The target is a LysR family transcriptional regulator from Pseudomonas sp. v388.

Target sequence: MSTVSVGGSESRQMPTFLKRVDLAKLIVFMTVFRERNVSTAALRLGVTQPAVSNCLRDLRHDFADDLFLRMQGMMKPTPKAEAIAAALLPGLEILSHAVMSFASPMWCQTLEIPCMERHGVR

Starting antibody Fv, numbered sequentially along each chain: VH: QVQLQQPGAELVMPGASVKLSCKASGYTFTRYYMHWVKQRPGEGLEWIGEIHVNYEVTNDNQKFKGKATLTVDKSSSTAYMQLSSLTSEDSAVYYCARADIDNYLDNAMDYWGQGTSVTVSS VL: DIQMTQSPSSLSASLGGKVTITCKASQDINGQLAWYQHKPGKGPRLLIHYTSTLQPGIPSRFSGSGSGRDYSFSISNLEPVDIATYYCLQDYSNTTFGAGTKLELK

Here is the predicted structure of the unmutated complex.
Amino acid sequence: MSTVSVGGSESRQMPTFLKRVDLAKLIVFMTVFRERNVSTAALRLGVTQPAVSNCLRDLRHDFADDLFLRMQGMMKPTPKAEAIAAALLPGLEILSHAVMSFASPMWCQTLEIPCMERHGVR
Amino acid sequence: QVQLQQPGAELVMPGASVKLSCKASGYTFTRYYMHWVKQRPGEGLEWIGEIHVNYEVTNDNQKFKGKATLTVDKSSSTAYMQLSSLTSEDSAVYYCARADIDNYLDNAMDYWGQGTSVTVSS
Amino acid sequence: DIQMTQSPSSLSASLGGKVTITCKASQDINGQLAWYQHKPGKGPRLLIHYTSTLQPGIPSRFSGSGSGRDYSFSISNLEPVDIATYYCLQDYSNTTFGAGTKLELK
Repeated sequence: MSTVSVGGSESRQMPTFLKRVDLAKLIVFMTVFRERNVSTAALRLGVTQPAVSNCLRDLRHDFADDLFLRMQGMMKPTPKAEAIAAALLPGLEILSHAVMSFASPMWCQTLEIPCMERHGVR
Repeated sequence: QVQLQQPGAELVMPGASVKLSCKASGYTFTRYYMHWVKQRPGEGLEWIGEIHVNYEVTNDNQKFKGKATLTVDKSSSTAYMQLSSLTSEDSAVYYCARADIDNYLDNAMDYWGQGTSVTVSS
Repeated sequence: DIQMTQSPSSLSASLGGKVTITCKASQDINGQLAWYQHKPGKGPRLLIHYTSTLQPGIPSRFSGSGSGRDYSFSISNLEPVDIATYYCLQDYSNTTFGAGTKLELK
């Protein structure tokens, strides 16, 4: 049988896995994927380079893949990292818009989210 | 015990090619980059390039494009560098050095071979 | 390419003394600076990476500091085994060594 499957009894494992996969770690992953550079990703996230590095090490374990090849300061994604990013981006966009639609007006302007549109205005 | 074994010397003819070996032992070969570094007599160290052992992806110093080709044989835990079209300027000591792929902070080369002295006869 | 200007090119110091070697990068390298020791007939040895992180097994009399473009490396309580050439290396963009500093003891 498949080593990676979500079935009836196995669907009870999904909430436990999501508890382990921190949203902040997924944001770090997507930021490194976009920036292709650990130092730039750290700057954008307002954290240290060691913090980004430790987070990537944790994700390597969680996804059982190297995720990025560091080649002279650039992060080249593996084929699995590309697949993960493609799967995650729509979900993170949905989550971001959902959470920010209830944020203060200041955050909507800063994040360029049309808060009024998300609340049925416009 | 970590070891990077390199032949001590190679004597080669001008215009020929030579394939330098670096045999790794005492660690998981596929969890490291392998770097190659050149030192001409009386001169400093010069980086040639690197290869990600597991994915066999290279990043070379532009100066050595067409001169140096990096490969690995995972079954024998051996890294290779082929130098082509040899001239007297290629007479040097060539080192291999490993760098941990789990180090996202830098390319620290934490273990080095003893070097191969290549002499291109005139 | 990022150029590394290492100073001095050579120096002579007494046993038990302290020396400082500097490297200046042609641009900000965000702390991605390492120091290597090289003795004739042997492979180089990593001493310090990421500006100030001592490699395991390296005595604490070796130290590094700096930021941006300006970095320093120091050896205190000099011993005869410290006779070597020392190189800085940046790996922020490609990999570039400094020209080296030859250390001799009086």

Every structure and outcome here is computed, and none comes from a binding experiment.

What happens when VH Glu50 changes to Arg and VH Tyr55 to Phe, both in CDR-H2?

Prediction: The variant ranks lower than the start, which remains the working design. One change reverses a charge and the other removes a hydroxyl, but neither antibody settles reliably on the target, so contacts offer no explanation.

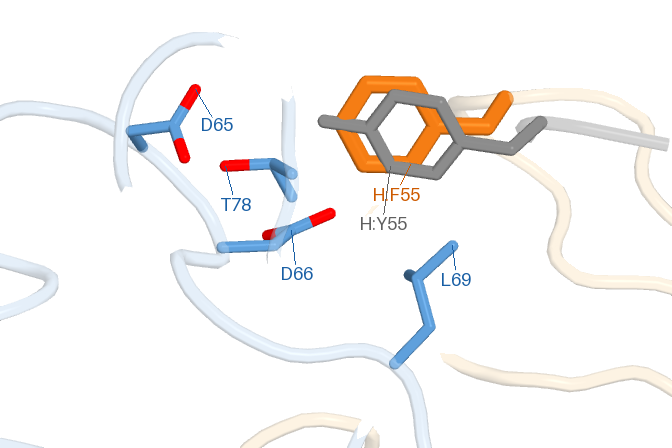
VH Tyr55 to Phe near target Asp65, Asp66 and Leu69, with the old side chain gray, the new one orange and target residues blue. Here and below, any dashes link polar atoms that lie close in one sampled model; a bond that most other predictions lack is treated as absent in the text.

How does VH Tyr33 to Leu, in CDR-H1, fare?

Prediction: It comes out behind. Leucine gives up both the aromatic ring and the hydroxyl, though with the binding position still uncertain, we cannot say which matters.

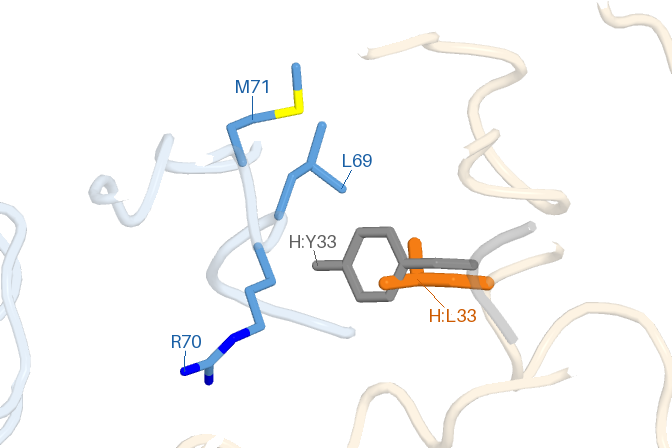
VH Tyr33 to Leu, with target Leu69, Arg70 and Met71.

What about VH Asn103 to Thr in CDR-H3, with VL Asn30 to His in CDR-L1?

Prediction: The modelled interface improves greatly, and this becomes the working design. The antibody now takes a well-defined position. VL His30 rests against target Ser39 and makes a backbone hydrogen bond with target Gln49, while VH Thr103 only grazes target Ser53 and Arg57. Histidine has the more substantial contacts, but the gain belongs to the pair.

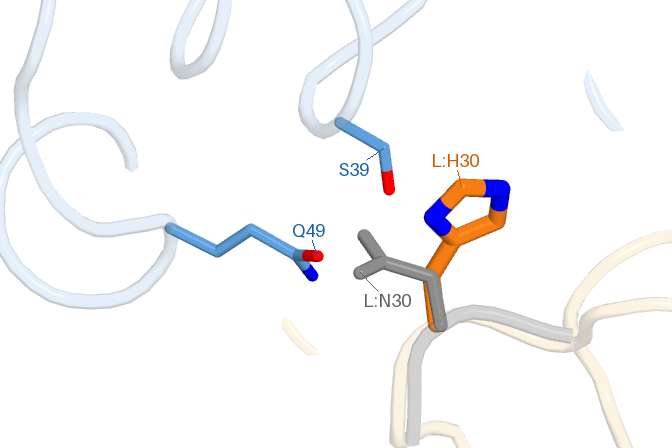
VL Asn30 to His, with target Ser39 and Gln49.

How does CDR-H3 respond to VH Ile101 to Tyr and VH Leu105 to Ser?

Prediction: The variant ranks far lower, and its placement becomes unreliable. VH Ile101 had a backbone hydrogen bond with target Arg60, and VH Leu105 covered the target's helical Gln49, Pro50 and Ser53. Serine may be too small and polar for that patch, or tyrosine too bulky for its site.

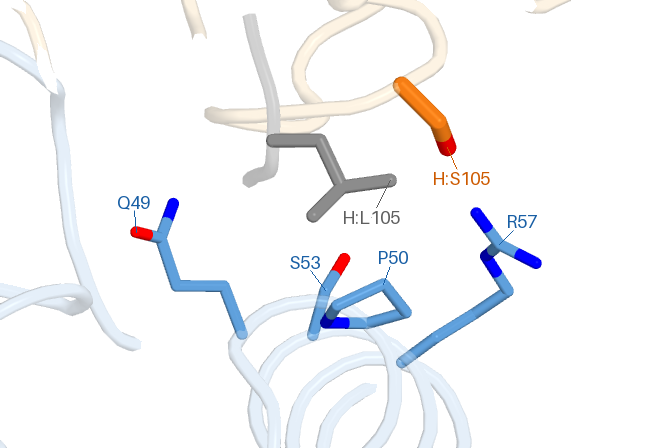
VH Leu105 to Ser, overlaid on the earlier design's pose, with target Gln49, Pro50 and Ser53.

And VH Tyr55 to Val together with VH Leu105 to Thr?

Prediction: Predicted binding is much weaker, with no dependable arrangement of the complex. In the working design, VH Tyr55 hydrogen-bonds to target Asp65 and lies against target Asp66, Leu69 and Thr78. Valine lacks its reach and hydroxyl, and threonine offers less nonpolar surface than VH Leu105. Either could be responsible.

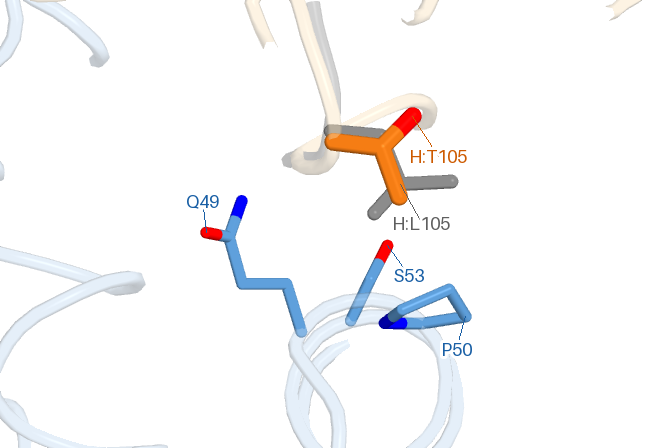
VH Leu105 to Thr, with target Gln49, Pro50 and Ser53.

What does VH Val57 to Pro do in CDR-H2?

Prediction: The ranking is essentially unchanged, and the working design keeps valine. Valine touches Leu69 and Met71 on a target strand, whereas proline retains only Met71. Another compact, nonpolar residue seems to be enough here.

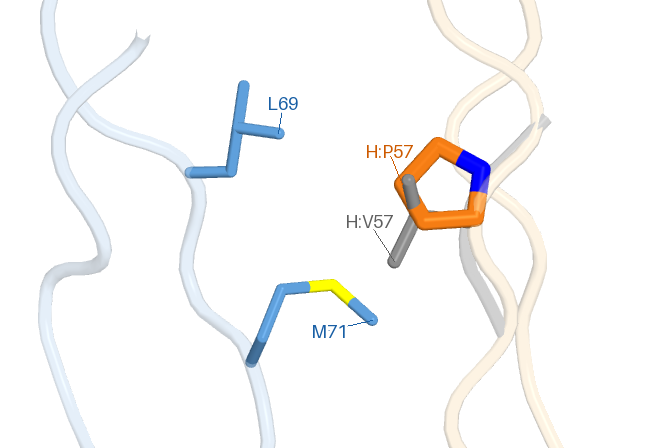
VH Val57 to Pro, with target Leu69 and Met71.

Where do VH Asn54 to Asp, in CDR-H2, and VH Asp106 to Ile, in CDR-H3, lead?

Prediction: The variant comes out far behind and loses its defined position. VH Asn54 only brushes target Asp66, and VH Asp106 only brushes target Arg70, but charge acts at a distance. Adding an acid near an acid may hurt, as may removing one near an arginine.

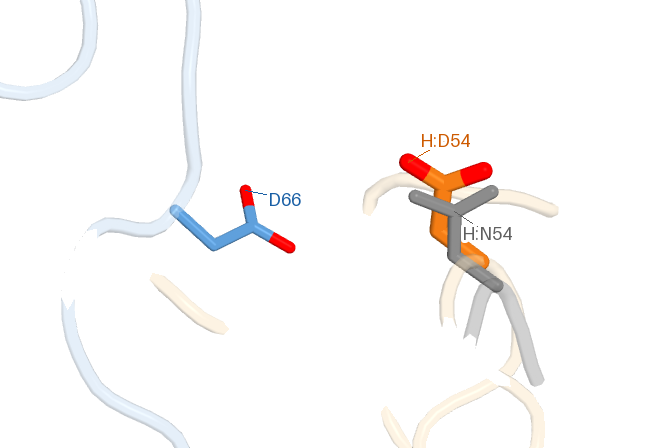
VH Asn54 to Asp, with target Asp66.

What if VH Asn54 and VH Tyr104 both change to Arg?

Prediction: The pair is predicted to destabilize the complex severely, leaving its geometry uncertain. VH Tyr104, in CDR-H3, nestles among target Ser53, Leu56, Arg60, Phe68 and Met75, and hydrogen-bonds to Arg60 and the backbone of Asp66. Arginine plausibly suits this partly hydrophobic, already positive site poorly, although VH Arg54 may also contribute.

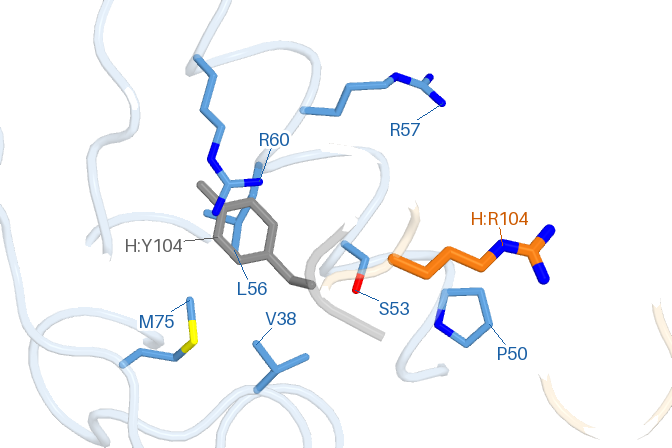
VH Tyr104 to Arg, with target Ser53, Leu56, Arg60 and Met75.

How do VH Arg31 to Ser, in CDR-H1, and VL Gln32 to Phe, in CDR-L1, compare?

Prediction: They rank much lower, and the model cannot place the antibody with confidence. Serine relieves a close approach to the like charge of target Arg60, but cannot keep VH Arg31's salt bridge with target Asp66. Phenylalanine, meanwhile, may fit badly where VL Gln32 skimmed the polar target residues Ser39 and Gln49.

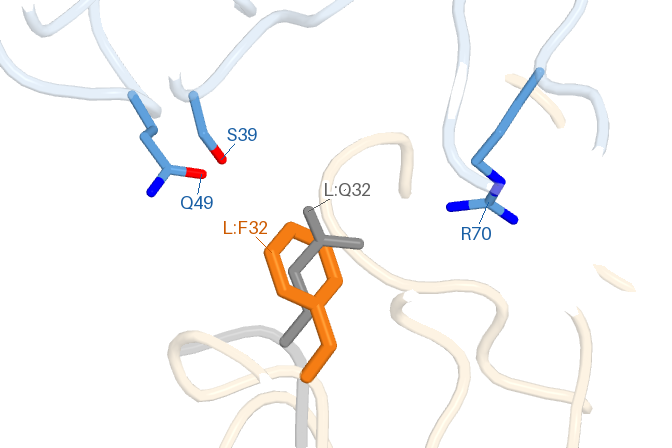
VL Gln32 to Phe, with target Ser39, Gln49 and Arg70.

What follows from VH Tyr33 to Phe and VH Tyr55 to Trp?

Prediction: The modelled interface deteriorates sharply, and no clear binding position survives. VH Tyr33 had hydrogen-bonded to the backbone of target Arg70, and VH Tyr55 to target Asp65. Both replacements are aromatic but lack the hydroxyl, suggesting that a ring alone is insufficient at one or both sites.

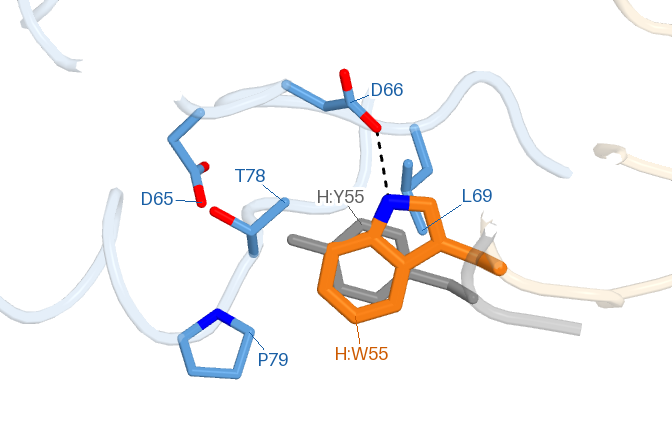
VH Tyr55 to Trp, with target Asp65, Asp66, Leu69 and Thr78.

What comes of VH Ile101 to Thr, with VL Tyr92 to Ser in CDR-L3?

Prediction: Predicted binding is much stronger, and both changes enter the working design. Threonine is branched like isoleucine but carries a hydroxyl, and it adds a side-chain hydrogen bond to target Arg60 while keeping the backbone one. VL position 92 stays peripheral, its light contacts shifting from around target Asn37 and Ser39 toward Arg70 and Gln72.

Elsewhere, VH Tyr33 and Glu50 close onto target Met71, and VH Thr103 hydrogen-bonds to target Ser53, while VH Arg31 loses its salt bridge. The new bond to target Arg60 is an appealing explanation, but the smaller serine may also help the antibody settle.

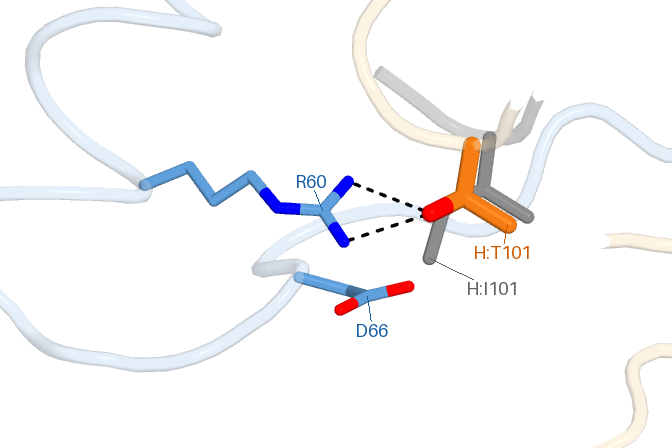
VH Ile101 to Thr, with target Arg60 and Asp66.

What is the effect of VH Tyr55 to Gly plus VH Asp102 to Ile?

Prediction: This variant falls far behind. Glycine keeps none of the tyrosine's contacts around target Asp65. In CDR-H3, isoleucine still leans on target Arg57 but cannot form VH Asp102's salt bridge with target Arg60, and VH Tyr104 slips off target Arg57. The lost polar pairings probably account for much of the drop.

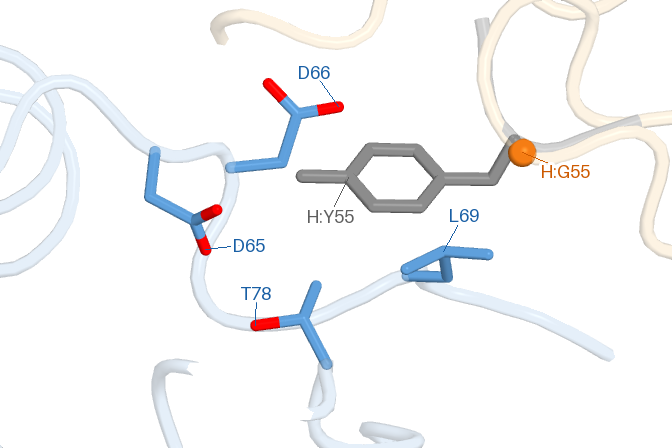
VH Tyr55 to Gly, with target Asp65, Asp66, Leu69 and Thr78.

How does VH Tyr33 to Leu fare alongside VH Tyr104 to His?

Prediction: The variant ranks far lower. Leucine retains contact with target Met71 but loses the hydrogen bond to the Arg70 backbone. Histidine finds bonds with target Arg60 and Arg70, yet gives up target Ser53, Phe68 and the Asp66 backbone. CDR-H2 also rearranges, with VH Tyr55 trading target Asp65 for Asp66. The new bonds apparently cannot make up for the original fit.

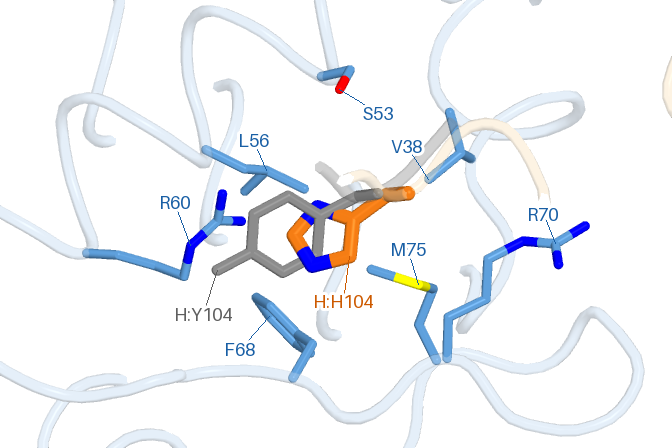
VH Tyr104 to His, with target Ser53, Leu56, Arg60, Phe68 and Arg70.

What about VH Asp106 to Gly, with VL Ser92 returning to Tyr?

Prediction: Predicted binding is weaker, even though the tyrosine gains a hydrogen bond to target Asn37. VH position 106 remains in marginal contact with target Arg70, but neighboring VH Leu105 loses its backbone bond with target Ser53, and VH Tyr33 shifts from target Met71 to Arg70. Glycine may loosen the loop, or tyrosine may nudge the antibody aside.

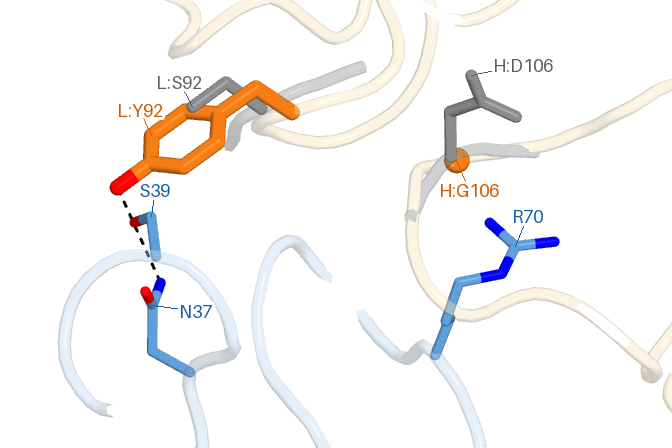
VL Ser92 to Tyr and VH Asp106 to Gly, with target Asn37, Ser39 and Arg70.

How do VH Val57 to Leu and VH Thr101 to Val play out?

Prediction: The modelled interface deteriorates. Valine matches threonine's shape but lacks its hydroxyl, leaving only the backbone bond with target Arg60. Leucine, though larger than the valine it replaces, makes only faint contact with target Leu69 and Met71. VH Tyr33 and Glu50 also leave target Met71, while VH Arg31 regains its salt bridge. Either change could underlie the net loss.

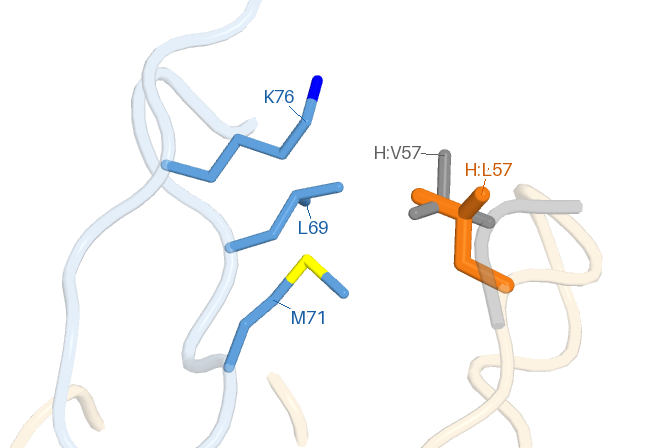
VH Val57 to Leu, with target Leu69, Met71 and Lys76.

What happens if VH Thr103 alone returns to Asn?

Prediction: It comes out ahead and becomes the working design. Asparagine gives up the hydrogen bond to target Ser53, and VH Asn107 and VL Gln32 each lose an interaction with target Arg70. VH Asp102 gains packing against target Arg60, but the contacts do not readily explain the improvement. Threonine is evidently unnecessary in this background.

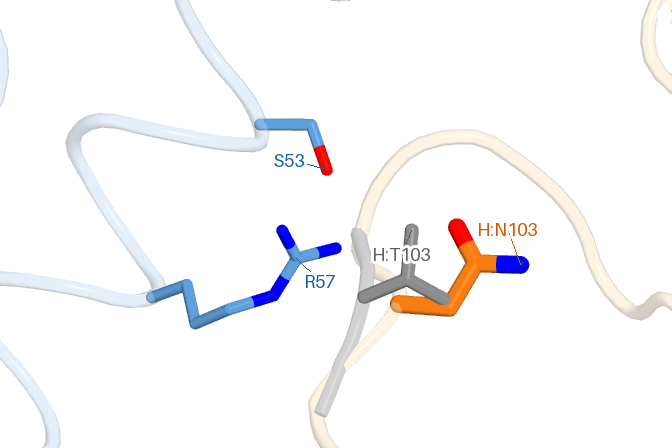
VH Thr103 to Asn, with target Ser53 and Arg57.

And VH Asp106 to Gly combined with VL His30 back to Asn?

Prediction: The variant ranks lower, so neither change is kept. Asparagine preserves histidine's contacts with target Ser39 and Gln49. VH Leu105 again exchanges its backbone bond with target Ser53 for simple packing. That shift recurs in both VH Gly106 variants, which points toward glycine without isolating it.

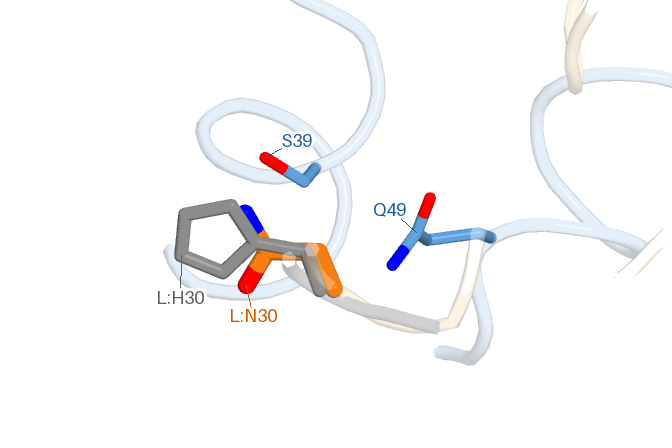
VL His30 to Asn, with target Ser39 and Gln49.

The best design overall carries VH Ile101 to Thr, VL Asn30 to His and VL Tyr92 to Ser. It ranks far above the start and has a confidently modelled interface.

Final sequence: VH: QVQLQQPGAELVMPGASVKLSCKASGYTFTRYYMHWVKQRPGEGLEWIGEIHVNYEVTNDNQKFKGKATLTVDKSSSTAYMQLSSLTSEDSAVYYCARADTDNYLDNAMDYWGQGTSVTVSS VL: DIQMTQSPSSLSASLGGKVTITCKASQDIHGQLAWYQHKPGKGPRLLIHYTSTLQPGIPSRFSGSGSGRDYSFSISNLEPVDIATYYCLQDSSNTTFGAGTKLELK

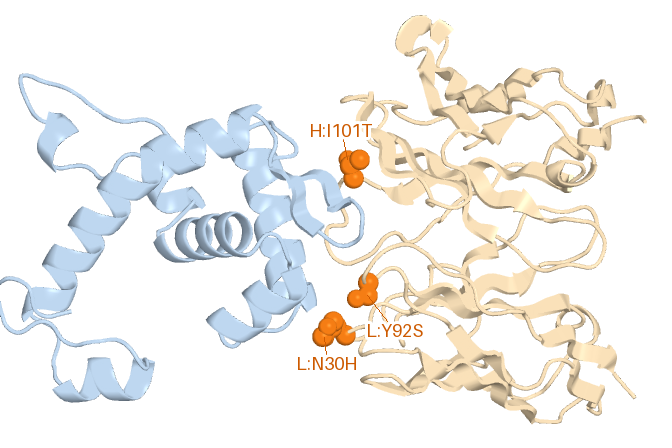
The final complex, with the target pale blue, the binder pale orange and side chains that differ from the start as orange spheres.

For this target, the predictions favor a CDR-H3 that matches both charge and shape. VH Thr101 offers a hydroxyl to target Arg60, and VH Asp102 offers a negative charge. VH Tyr104 fits among target Leu56, Phe68 and Met75, while nonpolar VH Leu105 covers target Gln49 and Pro50.

Along the target's strand and loops, they favor tyrosines at VH 33 and 55, bonding to the Arg70 backbone and Asp65, and a compact nonpolar residue at VH 57 beside Met71. VH His52 and Asn59 add hydrogen bonds to target Asp66 and Gln72. On the light chain, the preferred combination has VL His30 by target Ser39, polar VL Gln32 by target Gln49, acidic VL Asp91 paired with target Arg70, and a small VL Ser92.

The predictions argue against replacing those tyrosines, shrinking VH Leu105, or removing the acids at VH 102 and 106. Most of that evidence comes from paired changes, so the combination is better supported than any single rule.